# A nanobody against a Hyphomicrobiales helix-turn-helix transcriptional regulator

Target sequence, possibly one domain of the protein: MGKFKTSRGPEKIANLSLRERECLLWVARGKSSWGIGVILGISENTVNFHIKNVMRKLEVTSRTVAAMKAVEFGIIEL

Starting nanobody, numbered sequentially along the chain: EVQLVESGGGLVQAGGSLRLSCAASGFTFSEATLYWYRQAPGKEREWVAAINSEGNTDYADSVKGRFTISRDNSKNTVYLQMNSLKPEDTAVYYCNVETETSSGRIGNYWGQGTQVTVSS

Backbone model:
């Protein structure tokens, strides 16, 4: 499990599951859902499910924006 | 120590309904993501449905509108309601979980499966 920023003062970050963070990290590293599935040993459909849920949690419509937002807020680290 | 036990399979006529159950133990069920997969004779195992800890769901295109995944955290059980069954739905159905292990890694665990046979 990687290190994640904790909430401070009035600002809070979205609570992503461990698998959601793993998928999003590989999105940030430029991998496709198929590629992420190979890396993690899970189906592409499972990867897509996790990414959809991340996008919902972060209130974004793009996986790229989700990954960039997560790095910016310290939810994941490259 | 993770255990998943599927039940509710059987023989049903096309157009009929079945409800599968998967009783789980050995992990924090309320935090887990649960899946149903199926495997027809001579075919690879295929993803059918998913439900995360927050109740968000997704389905394979072939079952959308006919199958509903649900969970009951008080009973540590995940369900698959299967309506409008077709002969093509004939398969062994497997419960599958992704959950954090004691080492902090994600474990992936499978049940033994339950047979569903849809007669035409």
């Amino acid at each position: 499990m990687g290190k994640f920023k904790t909430s401070r003062g009035p600002e809070k970050i979205a609570n992503l599951s461990l698998r959601e963070r793993e998928c999003l990290l590989w999105v940030a590293r430029g991998k496709s859902s198929w590629g992420i599935g190979v890396i993690l040993g899970i189906s592409e459909n499972t990867v897509n499910f996790h990414i959809k849920n991340v996008m919902r949690k972060l209130e974004v419509t793009s996986r790229t924006v989700a990954a960039m937002k997560a790095v910016e807020f310290g939810i994941i680290e490259l | 120590e993770v255990q998943l036990v599927e039940s509710g399979g059987g023989l049903v006529q096309a157009g009929g309904s079945l409800r599968l159950s998967c009783a789980a133990s050995g992990f924090t069920f309320s935090e887990a993501t649960l899946y149903w997969y199926r495997q027809a004779p001579g075919k690879e195992r295929e993803w059918v449905a998913a439900i995360n800890s927050e109740g968000n769901t997704d389905y394979a295109d072939s079952v959308k509108g006919r199958f509903t995944i649900s969970r009951d955290n008080s009973k540590n059980t995940v369900y698959l309601q299967m309506n409008s069954l077709k002969p093509e739905d004939t398969a062994v159905y497997y419960c599958n979980v992704e959950t954090e292990t004691s080492s902090g890694r994600i474990g992936n665990y499978w049940g033994q499966g339950t047979q569903v046979t849809v007669s035409s």

The structures and binding outcomes here are all predictions, with no measured affinities behind them.

## The surface around the target's F49

What happens if the binder takes D58H/G104Q? In CDR2, D58 rests against the target's F49 and forms a salt bridge with its K52, while G104 in CDR3 only grazes the target's L18. Predicted binding is sharply reduced, and the complex has no reliable arrangement. Losing the negative charge opposite K52 is a plausible cause, though either swap could contribute.

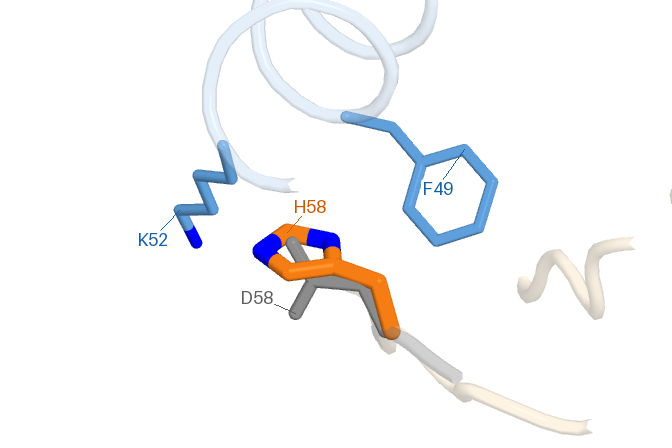
D58H is laid onto the earlier pose near the target's F49 and K52, with the old side chain gray, the new one orange and target residues blue. These views use one predicted model apiece and draw its polar contacts as dashes; some don't hold up in repeat predictions, and the text doesn't count them.

How does T33F/Y35L fare in CDR1? The binder's T33 lies against the target's F49, and Y35 contacts the target's T46 and hydrogen-bonds to its H50. The pair is computed to be unfavorable, so the starting design remains the incumbent. The binder's placement is uncertain. A new ring might crowd F49, and leucine cannot make tyrosine's hydrogen bond, but this trial cannot separate the two effects.

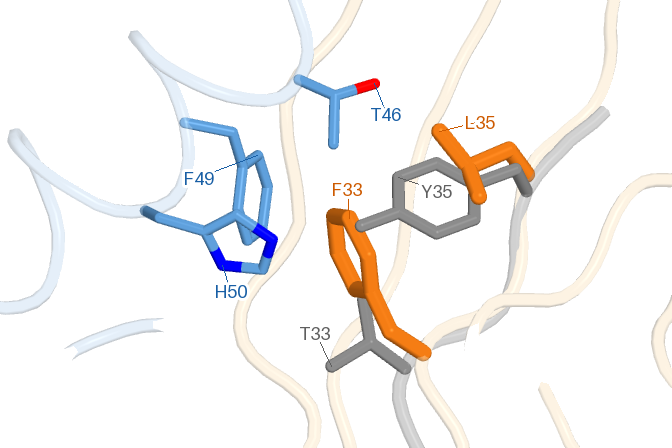
T33F/Y35L is shown with the target's T46, F49 and H50.

What about I51E/N56L in CDR2? The binder's I51 brushes the target's F49, and N56 both leans on and hydrogen-bonds to the target's R56. By the model, this variant is much less likely to bind, and no trustworthy pose emerges. Leucine gives up the amide's hydrogen bonding, while a charge at 51 may disturb a position that usually faces a nanobody's core.

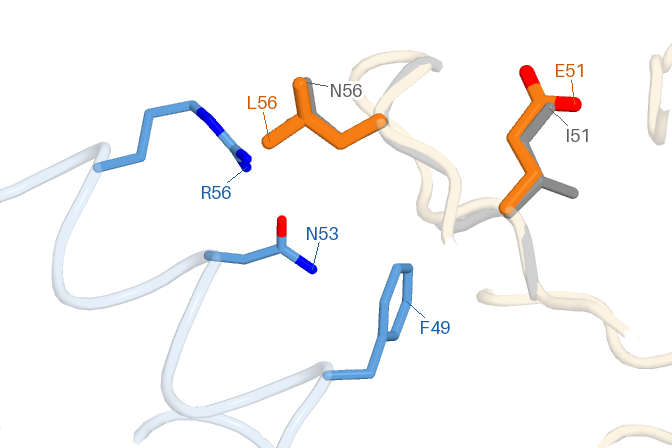
I51E/N56L is laid onto the earlier pose beside the target's F49, N53 and R56.

What does N52T/E98M do? The binder's N52 sits against the target's F49. In CDR3, E98 lies along the target's R19, forms a salt bridge with it and hydrogen-bonds to the target's H50. The change is predicted to be very harmful, leaving the docking unresolved. Methionine has roughly glutamate's reach without its charge, a likely cost here, although N52T may share the blame.

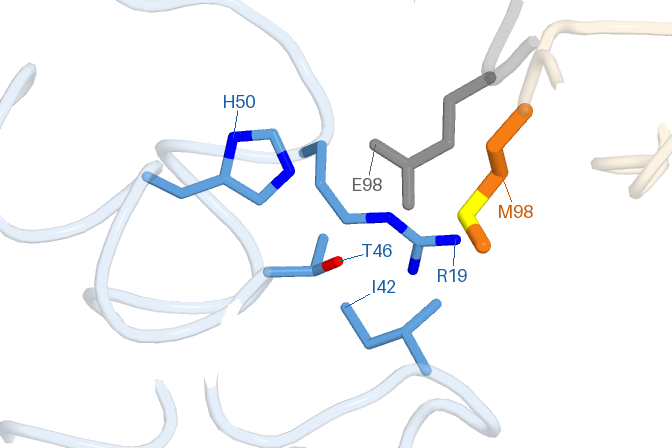
E98M is laid onto the earlier pose among the target's R19, I42, T46 and H50.

## CDR2 and the flanks of CDR3

Where does D58Q/E100V leave the binder? D58 meets the target's F49 and K52, and E100 in CDR3 rests on the target's L18. The variant is far inferior by the score and has no dependable pose. Both tested replacements of D58 remove its negative charge, which suggests that the salt bridge matters, but neither was made alone.

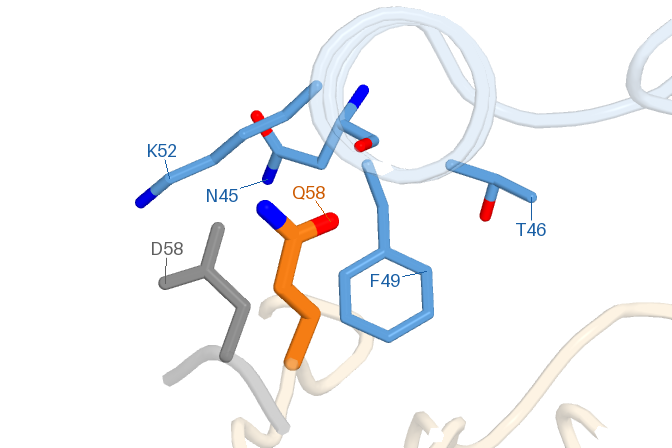
D58Q is shown with the target's N45, T46, F49 and K52.

How does N56G/N108D compare with the incumbent? The binder's N56 contacts and hydrogen-bonds to the target's R56, while N108 in CDR3 skims the target's I42. This pair is computed to be strongly unfavorable, and the model cannot settle on a placement. Glycine leaves no side chain to meet R56, and a new charge near the nonpolar I42 may add to the cost.

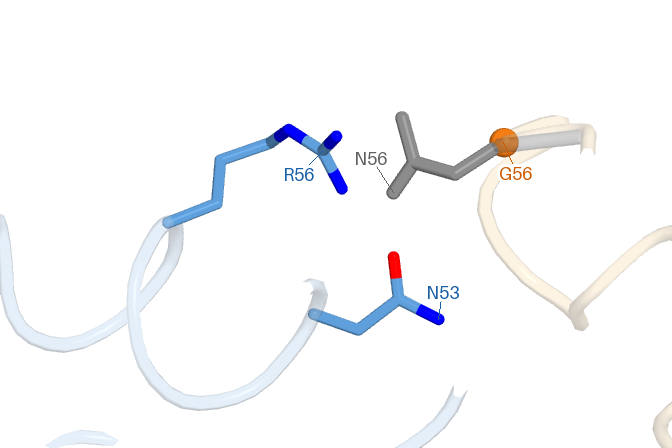
N56G is laid onto the earlier pose near the target's N53 and R56.

And G55D/N56I, side by side in CDR2? The binder's G55 has no lasting contact with the target, whereas N56 engages the target's R56. Predicted binding is reduced, with the pose again in doubt. Isoleucine lacks asparagine's polar tip, and replacing glycine may strain the loop's turn. The starting design stays the incumbent.

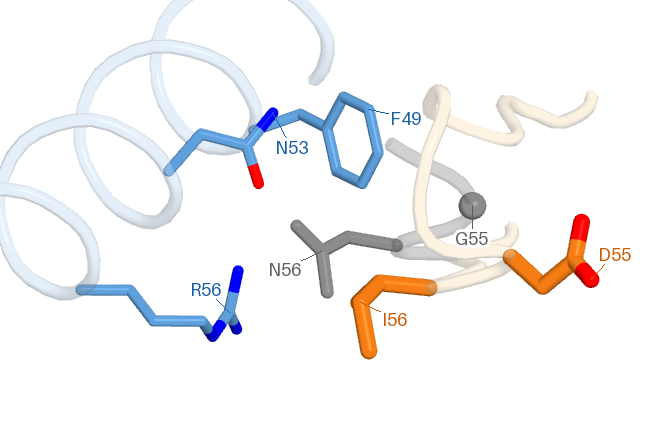
G55D/N56I is shown beside the target's F49, N53 and R56.

## CDR3 and CDR1, from the target's L18 to its H50

What comes of G104I/I106V in CDR3? G104 grazes the target's L18, and I106 lies against both L18 and R19. The pair is predicted to be helpful and becomes the incumbent. V106 keeps those contacts, I104 lightly touches the target's L18 and E22, and the binder's E100 gains a hydrogen bond to the backbone of L18. The loop may sit more snugly, though neither swap can be credited alone.

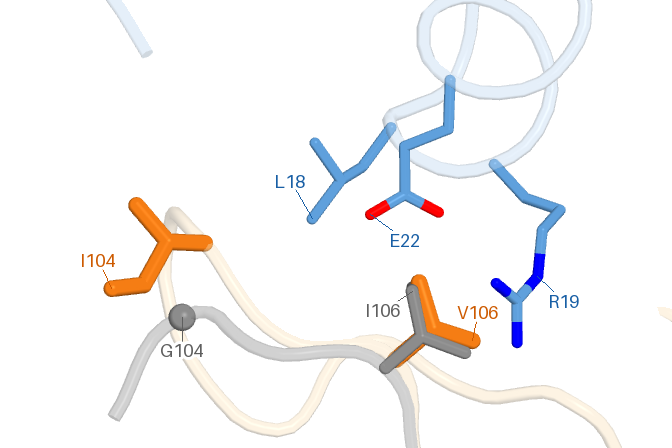
G104I/I106V is shown with the target's L18, R19 and E22.

What does Y35L/I104H make of this incumbent? The binder's Y35 contacts the target's T46 and hydrogen-bonds to its H50, while I104 brushes the target's L18 and E22. Predicted binding is improved, and both swaps are carried forward. L35 keeps the T46 contact without the hydrogen bond, the binder's T33 now reaches H50, and H104 remains peripheral. A smaller residue at 35 may let CDR1 settle closer. Since Y35L is tolerated here, T33F becomes the likelier problem in the earlier pair, although the background differs.

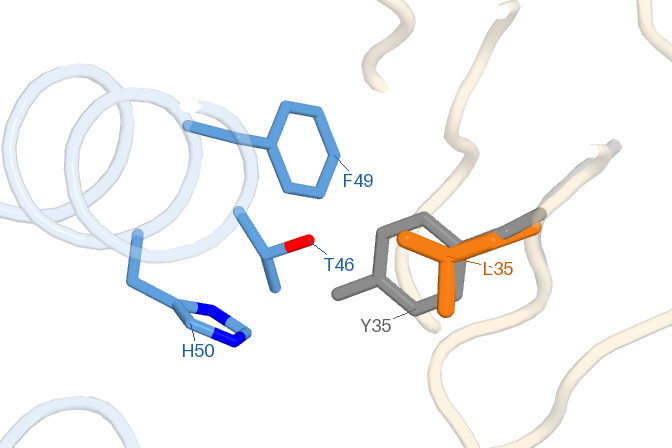
Y35L is shown with the target's T46, F49 and H50.

## CDR2 and position 106 of CDR3

How does the interface respond to I51K/N56Y? The binder's I51 skims the target's F49, and N56 still leans on the target's R56, now without a hydrogen bond. The variant is far inferior by the score. K51 stays marginal, while Y56 spreads over the target's F49, N53 and R56. The binder's E98 and R105 pick up the target's I42 and G41, respectively. However, T33 loses H50, E100 stops resting on L18, and the framework's W47 loses its hydrogen bond to T46. The new contacts may come at the expense of the overall fit.

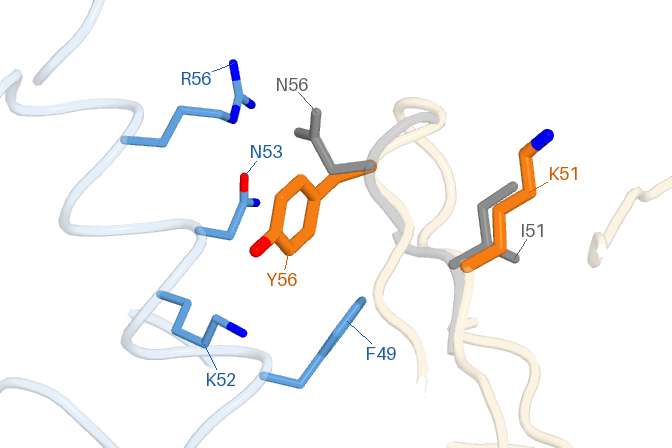
I51K/N56Y is shown with the target's F49, K52, N53 and R56.

What would N52R do on its own? The binder's N52 rests against the target's F49. This swap is predicted to be very harmful, and no credible pose is found. Arginine is probably too long for the site, and it brings positive charge toward the target's R56 and K57.

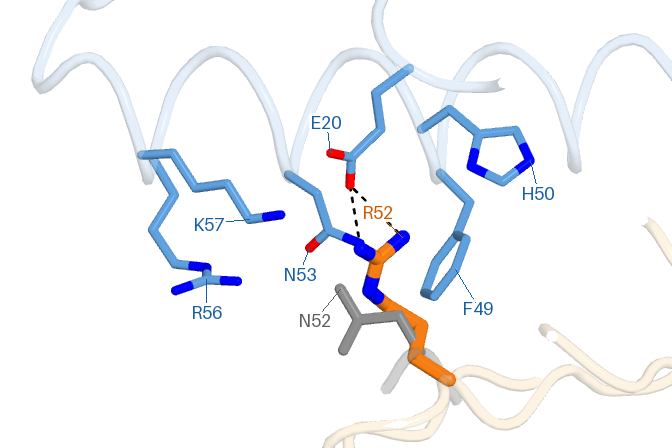
N52R is shown among the target's E20, F49, H50, N53, R56 and K57.

What about V106S alone? In CDR3, V106 lies against the target's L18 and R19. By the model, the variant is much less likely to bind. Serine makes no lasting contact, and the binder shifts. Its E98 picks up the target's I42 and T46, but L35 leaves T46, and the framework's Y37 and W47 lose their hydrogen bonds to that threonine. Valine's nonpolar surface appears to hold more of the interface in register than its own corner.

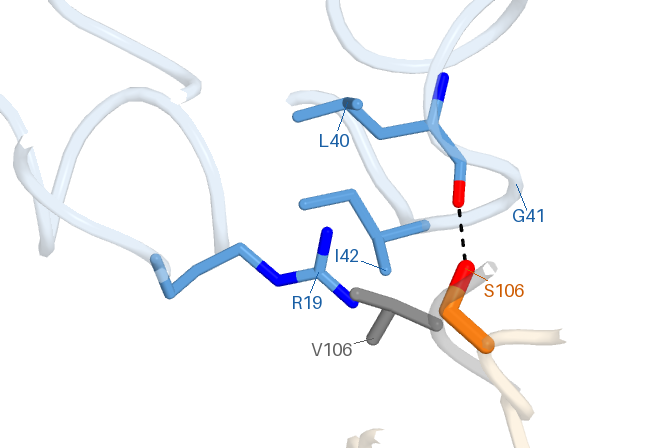
V106S is shown near the target's R19, L40, G41 and I42, with the old binder laid onto the new pose.

Does T57S make a difference? The binder's T57, in CDR2, has only a glancing contact with the target's F49. The swap is computed to be favorable and joins the incumbent. S57 touches F49 just as lightly, but the binder's E54 no longer sits close to the target's like-charged E20. Dropping a methyl group may let the loop ease that repulsion, though the contact at 57 itself explains little.

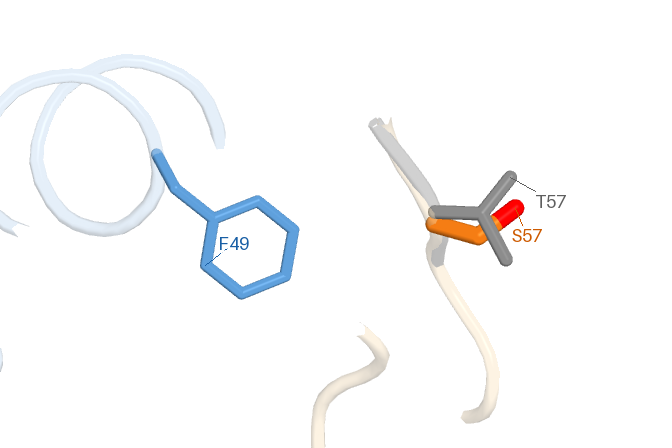
T57S is shown beside the target's F49.

How does L35M/V106F fare? The binder's L35 contacts the target's T46, and V106 meets the target's L18 and R19. Predicted binding is greatly reduced. M35 keeps T46, but F106 holds only R19. Although the binder's E98 gains the target's I42, E100 stops resting on L18, and Y37 and W47 lose their hydrogen bonds to T46. The ring may be too bulky to sit where valine does, though L35M could also contribute.

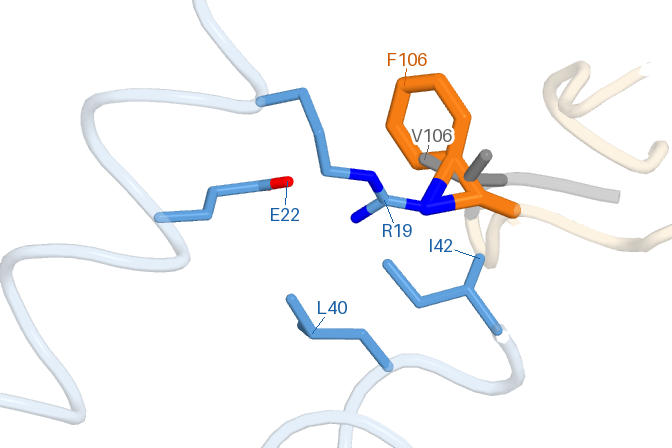
V106F is shown near the target's R19, E22, L40 and I42, with the old binder laid onto the new pose.

## CDR2 against the target's F49

What follows from A50Y? The binder's A50 places its methyl group against the target's F49. The swap is computed to be strongly unfavorable, with no convincing placement of the binder. Tyrosine probably fills space that F49 needs, so the chance to pair two aromatic rings does not pay off.

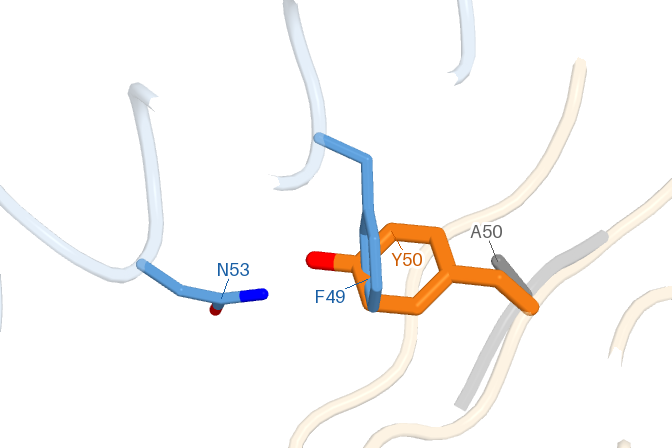
A50Y is laid onto the earlier pose beside the target's F49 and N53.

And N52H/E54T? The binder's N52 touches the target's F49, and E54 forms a salt bridge with the target's K57. This pair is far inferior by the score, and its pose is undetermined. Histidine may crowd F49, while threonine cannot keep the salt bridge. With threonine, arginine and histidine all appearing at 52 in poorer designs, asparagine's particular shape may matter, though only arginine was tested alone.

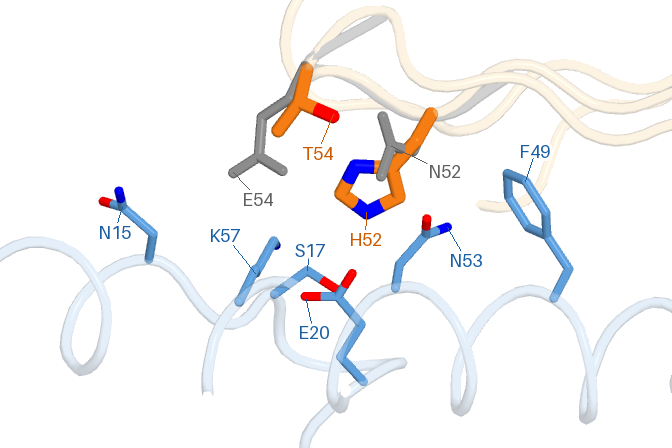
N52H/E54T is laid onto the earlier pose near the target's N15, S17, E20, F49, N53 and K57.

## What this target wants

The best design overall carries Y35L/T57S/G104H/I106V. Its predicted binding is greatly improved over the start, and its interface is modelled with confidence.

Its sequence is: EVQLVESGGGLVQAGGSLRLSCAASGFTFSEATLLWYRQAPGKEREWVAAINSEGNSDYADSVKGRFTISRDNSKNTVYLQMNSLKPEDTAVYYCNVETETSSHRVGNYWGQGTQVTVSS

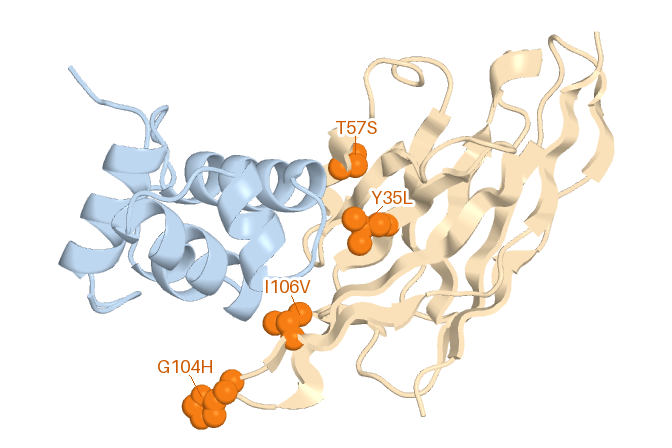
The whole final complex has the target in pale blue and the binder in pale orange, with side chains that differ from the start as orange spheres.

The predictions favor compact binder side chains around the target's F49: T33, A50 and N52, with serine preferred to threonine at nearby 57. They favor keeping the acidic D58, E54 and E98 opposite the target's K52, K57 and R19, respectively, although each was only replaced alongside another swap. E98 also hydrogen-bonds to the target's H50, and N56 remains the preferred partner for the target's R56.

At the target's T46, the favored arrangement is the binder's L35 with hydrogen bonds from Y37 and W47. At the target's L18 and R19, it is a modest nonpolar side chain such as V106, with E100 bonding to the L18 backbone. Position 104 is peripheral and accepts either isoleucine or histidine.

The predictions disfavor bulky side chains beside F49, loss of the salt bridges, a small polar or large aromatic residue at 106, and new contacts that cost the hydrogen bonds to T46.